Tuning a minibinder against ribosome production factor 1

Ribosome production factor 1 is a protein that helps assemble the large ribosomal subunit. The target here came from Myxobolidae and may be a single domain of it: MTLVHLPNGPTAVFRMSGVKLPHEIHNHATRTSHNPELILTNFKTPIGKILATMLRGLFPKNENKFGRQVATWQNQKDFIFFRQYRYMFEGKEKAELQEIGPKFTLKLQKLIDGLYSTDNPKLIWSYKDKKDNFKRCEL

The site combined an exposed strand edge with a largely hydrophobic surface. The starting design was an 85-residue minibinder: GKEEDVSVDKLVEFILEMSDAFSGNSGKYPIVFKLPEEQFKPIAKEIRERVDKKPSASIMFLLGFKDGSKMFFALDFNAKRRKRQ

Folding the sequences together gives this model.
């Protein structure tokens, strides 16, 4: 999955895994037309903040709280988890979350300075396998 | 985790679900999928047919380009279907 920010970039190339459609999720809720509230969590580095901006750009700016829908992008150790929920209040003291879906996980492979290029992309960042004994959080 | 060989049907359903999730945004963030050349035409046809049945869906196909034996096509989620009138 590759995300391109028009007109000039950047371009984020992701590995996508753990894809589940709504019907593959036990007891899933049904999406409504209300714009969800958007939560992006744990994007702390300069690269992480670039990704958070791009991921936010997939969603409309005007959130509608009456829909009781939330979409989340959660970064944990450079794995980005996407989830969606509806929340329901049962009485005054109880809230329940019900997953809508789809759900998936992203792992950044490359961040390109510019649009997509197959020849000599200007890399801002690239994932490197395991030269470092410490698995560092880069996002 | 890995991007595995998903069926055409699963990939189409995923794209349509993402279109529903991301509706109402500007067309500034196309999402690109890289496909084997032989899969491009069936997938593009199926997506177009399903989008035409869902008037609320805002998917525009940007023409893809080749890189070796792979075809790219970009989906511009939240781009409004262009109506001249």
């Amino acid at each position: 999955m590759t995300l391109v920010h028009l007109p000039n970039g950047p371009t984020a190339v992701f590995r996508m895994s753990g894809v589940k459609l709504p019907h593959e999720i036990h007891n899933h809720a049904t999406r409504t037309s209300h714009n969800p509230e958007l939560i992006l969590t744990n994007f702390k580095t300069p690269i992480g903040k670039i990704l958070a901006t791009m991921l936010r750009g997939l969603f409309p700016k005007n959130e509608n709280k009456f829909g009781r829908q939330v979409a989340t992008w959660q970064n944990q150790k450079d794995f980005i988890f996407f989830r969606q929920y509806r929340y329901m209040f049962e009485g005054k003291e109880k809230a329940e979350l019900q997953e809508i879906g789809p759900k998936f996980t992203l792992k950044l492979q490359k961040l390109i300075d510019g649009l997509y290029s197959t020849d000599n992309p200007k890399l801002i960042w690239s994932y490197k396998d395991k030269k470092d004994n410490f698995k560092r959080c880069e996002l | 985790g890995k991007e595995e060989d998903v069926s055409v049907d699963k990939l189409v359903e995923f794209i349509l679900e993402m279109s529903d999730a991301f509706s109402g945004n500007s067309g500034k963030y196309p999402i690109v999928f890289k496909l084997p050349e032989e899969q491009f035409k069936p997938i593009a046809k199926e997506i177009r047919e399903r989008v035409d049945k869902k008037p609320s869906a805002s998917i525009m196909f940007l023409l893809g380009f080749k890189d070796g034996s792979k075809m790219f096509f970009a989906l511009d989620f939240n781009a409004k279907r262009r109506k001249r009138q």

All structures and outcomes below are predictions from a structural model, plausible but never checked by experiment.

The binder's first helix set Phe14 against the target's Met16, Val19, Leu21, Pro102 and Phe104, and Phe22 against the target's Leu58, Phe59 and Trp73. A loop then led into a strand that paired with target Thr2 and Val4. Each mutant was built on the best binder so far, called the template, and judged against it.

Asn25→Thr/Val32→Leu was likely a setback. Asn25 had touched target Leu58, and Val32 had paired with target Thr2. The mutant could not be placed reliably on the target, so neither substitution could be singled out.

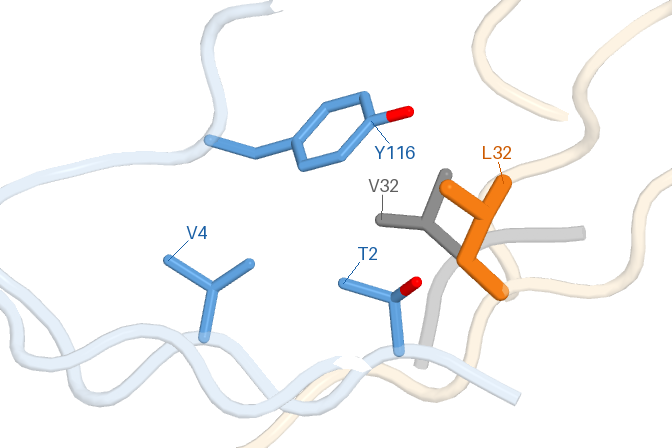
Val32→Leu near target Thr2, Val4 and Tyr116, with the old side chain gray, the new one orange and target residues blue. Throughout, dashed lines are the polar contacts of just the one model drawn; the description keeps to bonds found in a majority of the models.

Next came Phe22→Trp/Ile31→Ala, and the predicted call was reduced binding. The larger ring may have crowded target Leu58, Phe59 and Trp73, or alanine may have fallen short of target Met1 and Leu58. No dependable complex emerged to settle it.

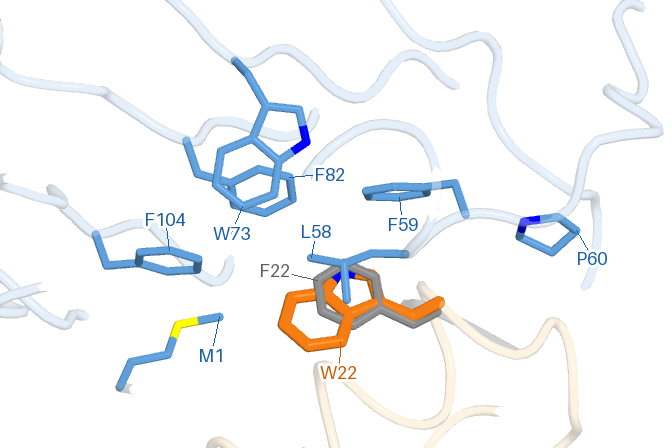
Phe22→Trp among target Leu58, Phe59 and Trp73.

Following Tyr29→Ala, the binder was predicted to bind more weakly. The tyrosine had hydrogen-bonded to target His5 and lain against target Leu3, Met54 and Gly57. Without it the binder's position became uncertain, suggesting that the ring anchored the strand.

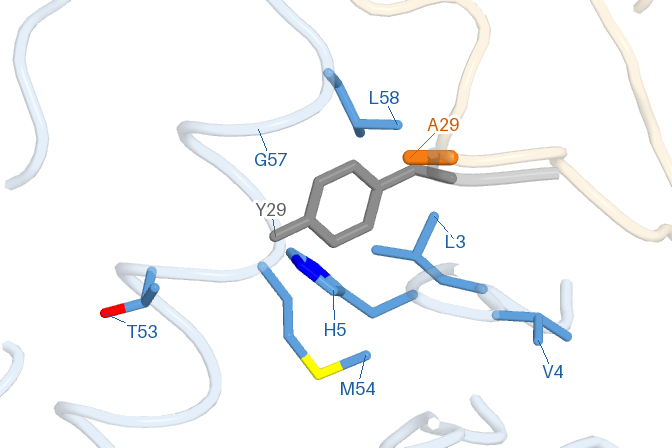
Tyr29→Ala beside target Leu3, His5, Met54 and Gly57.

The Glu17→Lys/Met18→Arg change seemed to hurt in the model. Both original residues had touched target Pro102, and Met18 also reached target Phe104. Positive charges plausibly suited this nonpolar patch poorly, though the new contacts were too uncertain to read.

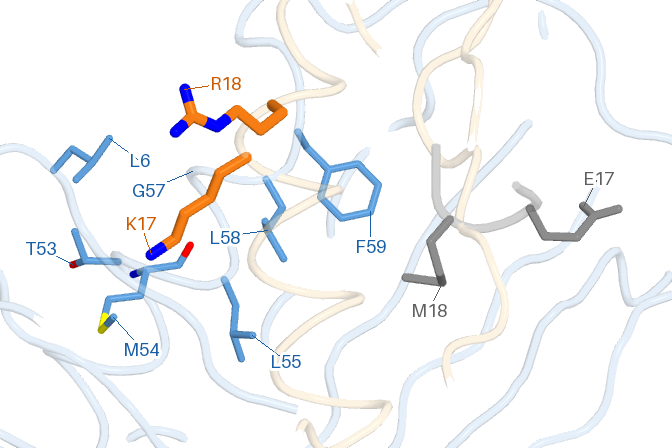
Glu17→Lys/Met18→Arg overlaid on the template's pose, with target Leu6, Met54, Leu58 and Phe59 drawn.

Asn25→Glu/Ile31→Met was likely a step back. Both positions had leaned on target Leu58, where a new charge or a more flexible side chain could be costly. With no settled placement, the cause stayed open.

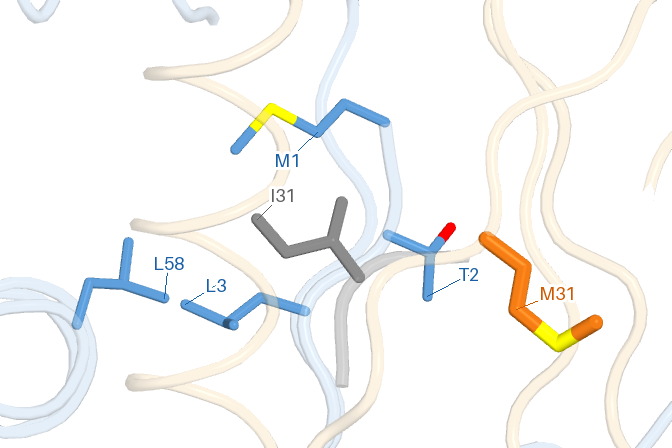
Ile31→Met overlaid on the template's pose, with target Met1, Thr2, Leu3 and Leu58.

For Ala21→Gln/Val32→Ser, the prediction was weaker binding. Ala21 had only grazed target Arg31, Phe59 and Gln84, while Val32 had rested on target Thr2. Serine favors strands less than valine does, but there was no trustworthy structure to test that explanation.

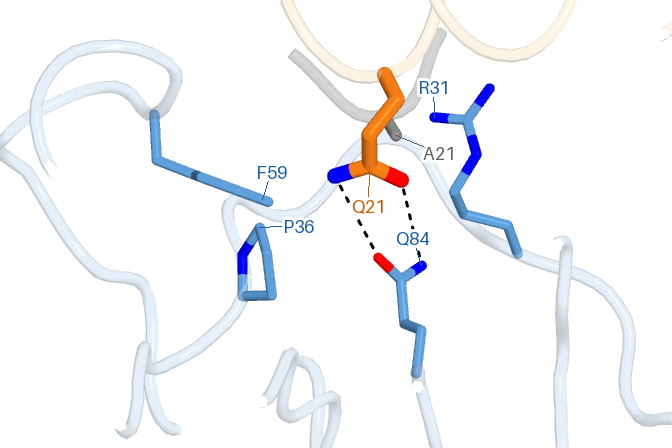
Ala21→Gln near target Arg31, Phe59 and Gln84.

After Glu13→Ser/Phe22→Leu, the binder was expected to hold less tightly. Both side chains shrank, possibly thinning the packing against target Leu21 and the target's Phe59 and Trp73 rings, respectively. Again the model found no convincing arrangement.

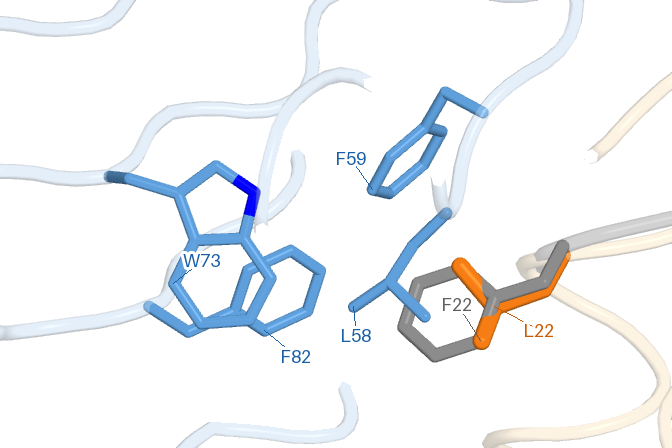
Phe22→Leu among target Leu58, Phe59, Trp73 and Phe82.

The Lys2→Phe/Val32→Ile change seemed to help predicted binding. Lys2 had lacked a steady partner, whereas phenylalanine settled onto target Met16 and Val19, and the binder's Gly1 gained a backbone hydrogen bond to that methionine. Ile32 kept the pairing with target Thr2 and reached target Tyr116, which the binder's Phe65 released. Either added hydrophobic contact could have contributed. This mutant became the template.

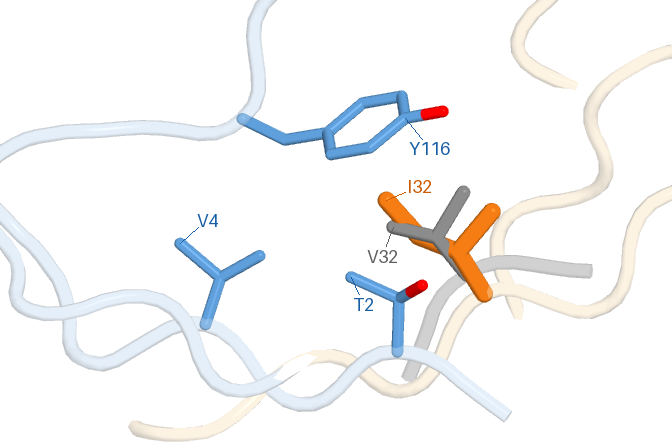
Val32→Ile beside target Thr2, Val4 and Tyr116.

Ser26→Lys/Pro30→Leu was likely an improvement. Position 26 had no steady contact before or after, and Leu30 kept proline's backbone bond to target Val4 and its packing against target Val4 and Leu6. The binder's Tyr29 traded target Leu3 for Leu58 and lost its hydrogen bond to target His5. These contacts did not clearly explain the gain, although leucine generally fits strands better than proline. Both substitutions were carried forward.

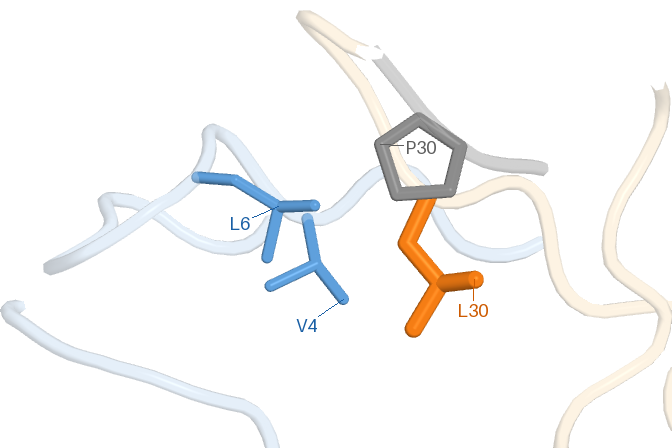
Pro30→Leu against target Val4 and Leu6.

With Glu17→Asp/Gly24→Ser, the predicted call was reduced binding. The shorter aspartate still touched target Pro22 and Pro102 but lost the salt bridge to target Arg31. Binder positions 24 and 25 also lost their backbone bonds to target Leu58, so either substitution might have been responsible.

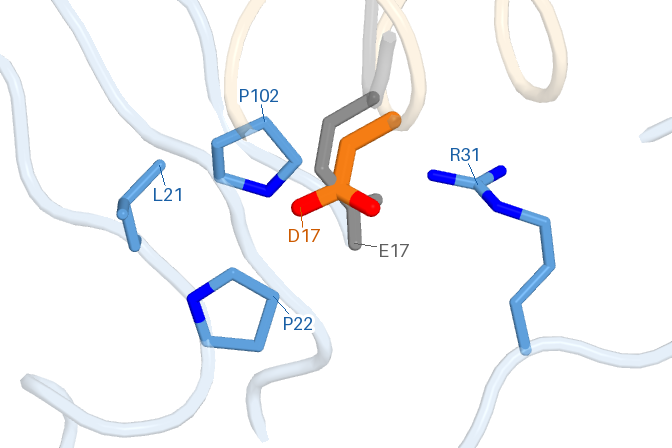
Glu17→Asp near target Pro22, Arg31 and Pro102.

Following Ile31→Val/Phe65→Tyr, the binder was predicted to bind about as strongly as before. Valine preserved the contacts with target Met1 and Leu3, and neither ring at position 65 engaged the target steadily. The template stayed unchanged.

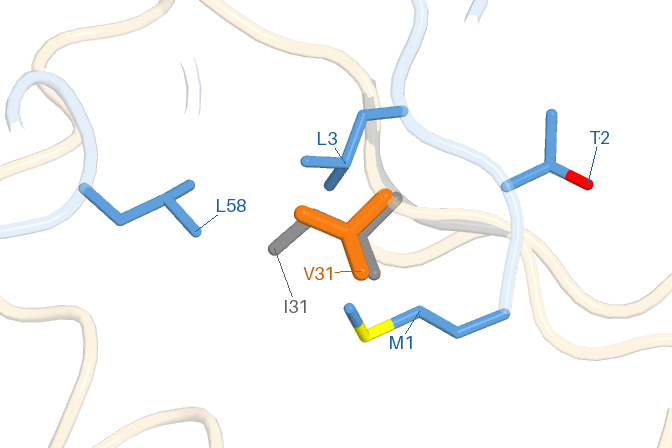
Ile31→Val beside target Met1, Leu3 and Leu58.

The Glu4→Asn/Gly24→Ile change seemed to weaken modelled binding. Position 4 gave up only a glancing contact with target Gly18. Ile24 leaned on target Leu58, but the loop's backbone bonding to that residue shifted from positions 24 and 25 to Ser23. Farther off, the binder's Phe2 lost target Val19 and its Phe14 lost target Leu21, hinting at a wider disturbance.

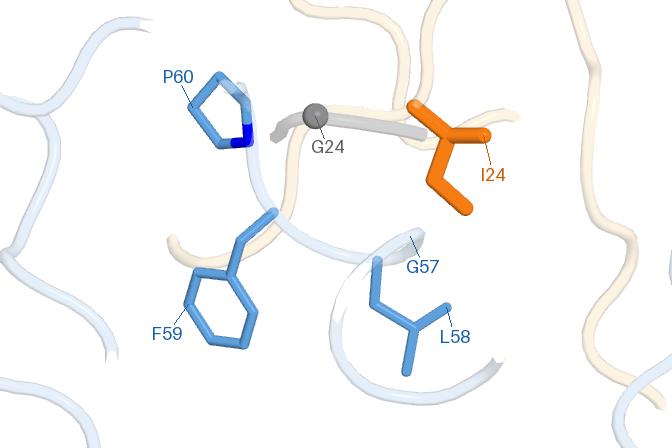
Gly24→Ile near target Gly57, Leu58, Phe59 and Pro60.

Glu13→Ala/Phe22→Tyr was likely a major setback. Ala13 still touched target Leu21, but Tyr22 lost target Phe59 and Trp73, and the binder's loop lost its backbone bonds to target Leu58. A hydroxyl may have been unwelcome in this oily pocket, though it was never tested alone.

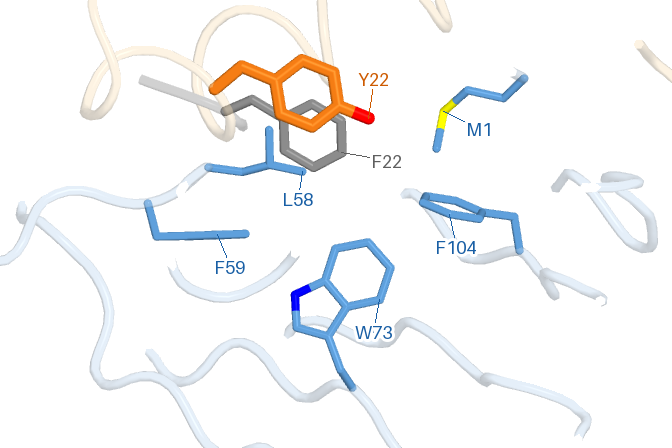
Phe22→Tyr with target Leu58, Phe59 and Trp73.

Then came Phe14→Ser/Gly24→Ala, with sharply reduced binding as the prediction. Phe14 had filled a broad hydrophobic patch, while serine merely brushed target Val19 and Leu21. Ala24 exchanged a backbone bond to target Leu58 for contact with target Pro60. The missing ring was a plausible cause, but the loop change could have shared the blame.

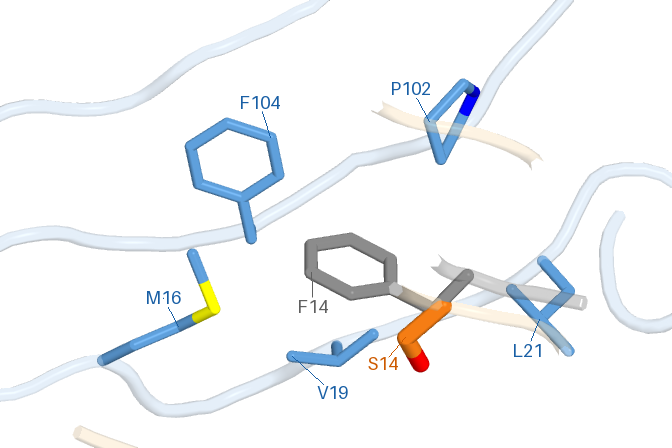
Phe14→Ser amid target Met16, Val19, Leu21, Pro102 and Phe104.

After Met18→Leu/Phe65→Tyr, computed binding was about the same. Leucine kept target Phe104 but lost target Pro102, and position 65 still had no steady partner. Another hydrophobic residue at 18 appeared tolerable, and the template was retained.

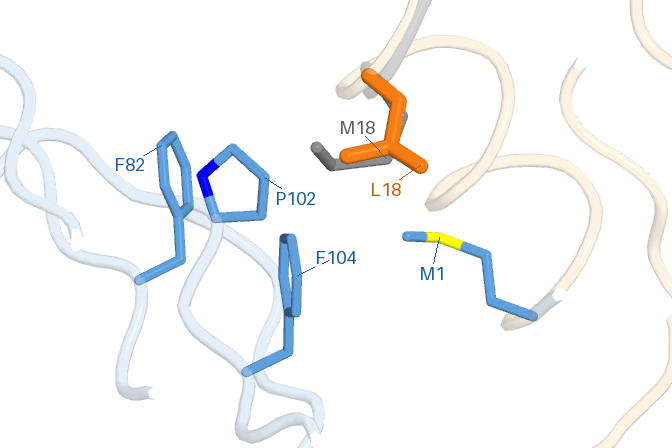
Met18→Leu near target Met1, Phe82, Pro102 and Phe104.

The Gly1→Ala/Ala21→Val change seemed to do little in the model. Ala1 kept the backbone bond to target Met16, and Val21 nestled against target Phe59 and Phe82. The extra packing brought no clear benefit, and neither substitution was kept.

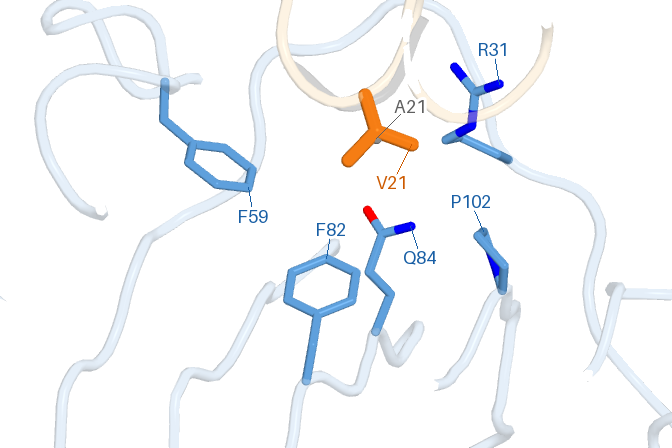
Ala21→Val near target Arg31, Phe59, Phe82 and Gln84.

Asn25→Ala was likely a large improvement. Alanine still touched target Leu58, although binder positions 24 and 25 lost their backbone bonds to it. In exchange, the binder's Lys26 lay against target Arg56 and made a backbone bond to target Gly57, while its Asp20 formed a salt bridge with target Arg31. The smaller side chain apparently let the loop settle into a better arrangement. This mutant became the template.

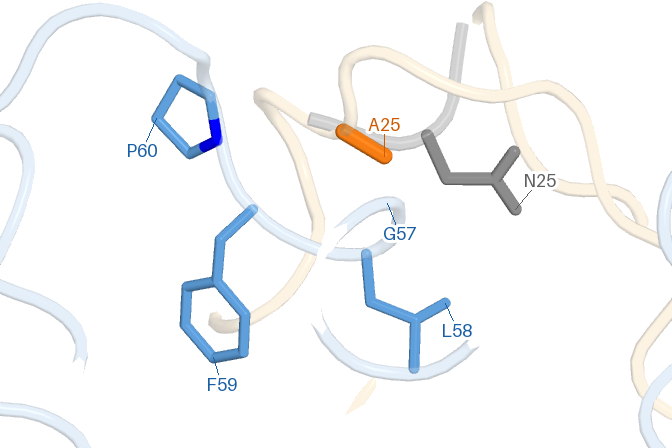
Asn25→Ala beside target Gly57, Leu58, Phe59 and Pro60.

For Gly27→Glu/Asp52→Pro, the predicted call was weaker binding. Glu27 gained a hydrogen bond to target His5 but lost glycine's backbone bond to target Gly57, and the binder's Lys28 stopped packing against target Leu6. Position 52 had no steady target contact, though proline could have strained the binder's own fold.

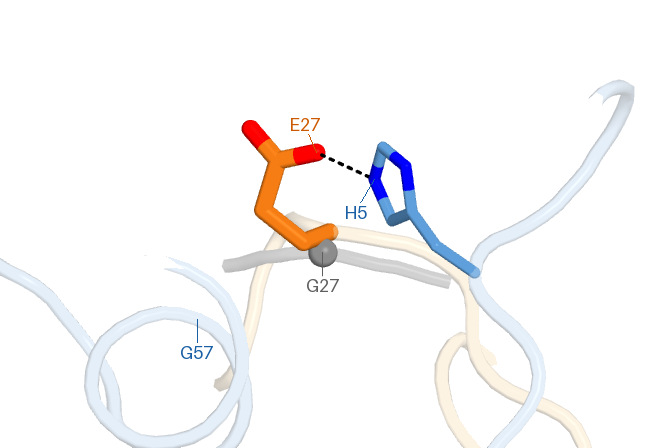
Gly27→Glu near target His5 and Gly57.

Following Gly24→Asp/Lys28→Pro, the binder was predicted to bind far more weakly. Asp24 touched target Pro60, and Pro28 kept the contacts with target Leu6. Between them, however, the binder's Lys26 lost its packing against target Arg56 and its backbone bond to target Phe59. Removing glycine and adding proline both restrict a backbone, which may have distorted the loop.

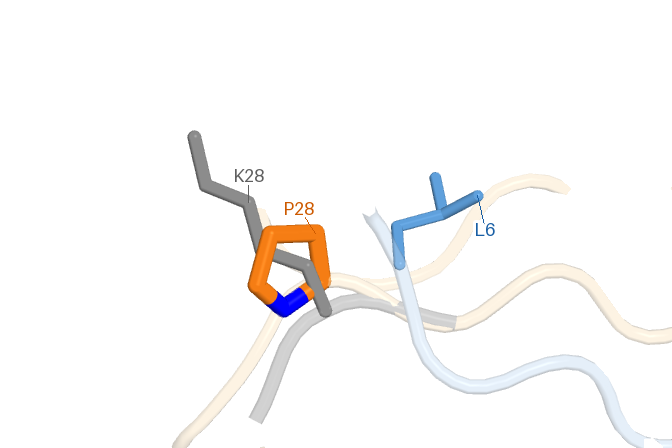
Lys28→Pro beside target Leu6.

The best design overall carried Lys2→Phe/Asn25→Ala/Ser26→Lys/Pro30→Leu/Val32→Ile and was predicted to be far better than the start, with a confidently modelled interface: GFEEDVSVDKLVEFILEMSDAFSGAKGKYLIIFKLPEEQFKPIAKEIRERVDKKPSASIMFLLGFKDGSKMFFALDFNAKRRKRQ

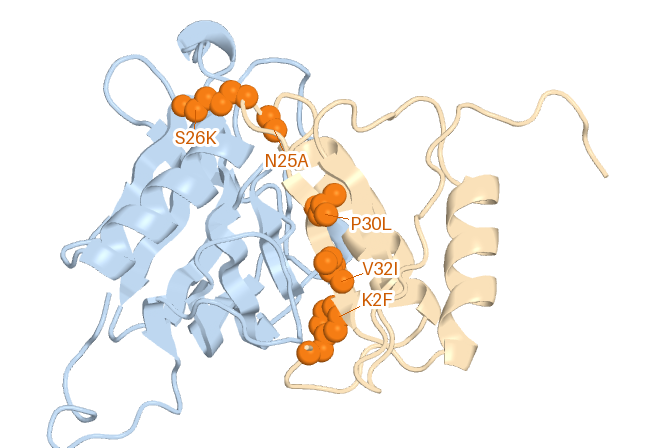
The final complex, with the target pale blue, the binder pale orange and side chains that differ from the start as orange spheres.

Taken together, the predictions favored a binder with phenylalanine at 14, over target Val19, Leu21 and Phe104, phenylalanine at 22, against target Phe59 and Trp73, and tyrosine at 29, beside target His5. They also favored aliphatic residues at binder positions 30 to 32, pairing with target Thr2 and Val4, and a hydrophobic residue at 2, near target Met16. The preferred binder loop had glycine at 24 and 27, alanine at 25 and lysine at 26, while the acidic Glu17 and Asp20 met target Arg31.

The predictions argued against stripping the binder's aromatic anchors, replacing Phe22 even with another ring, putting positive charges at 17 and 18, or giving the loop glycines side chains. Only Tyr29→Ala and Asn25→Ala were tested alone, so the other preferences remain inferences from paired substitutions and modelled contacts.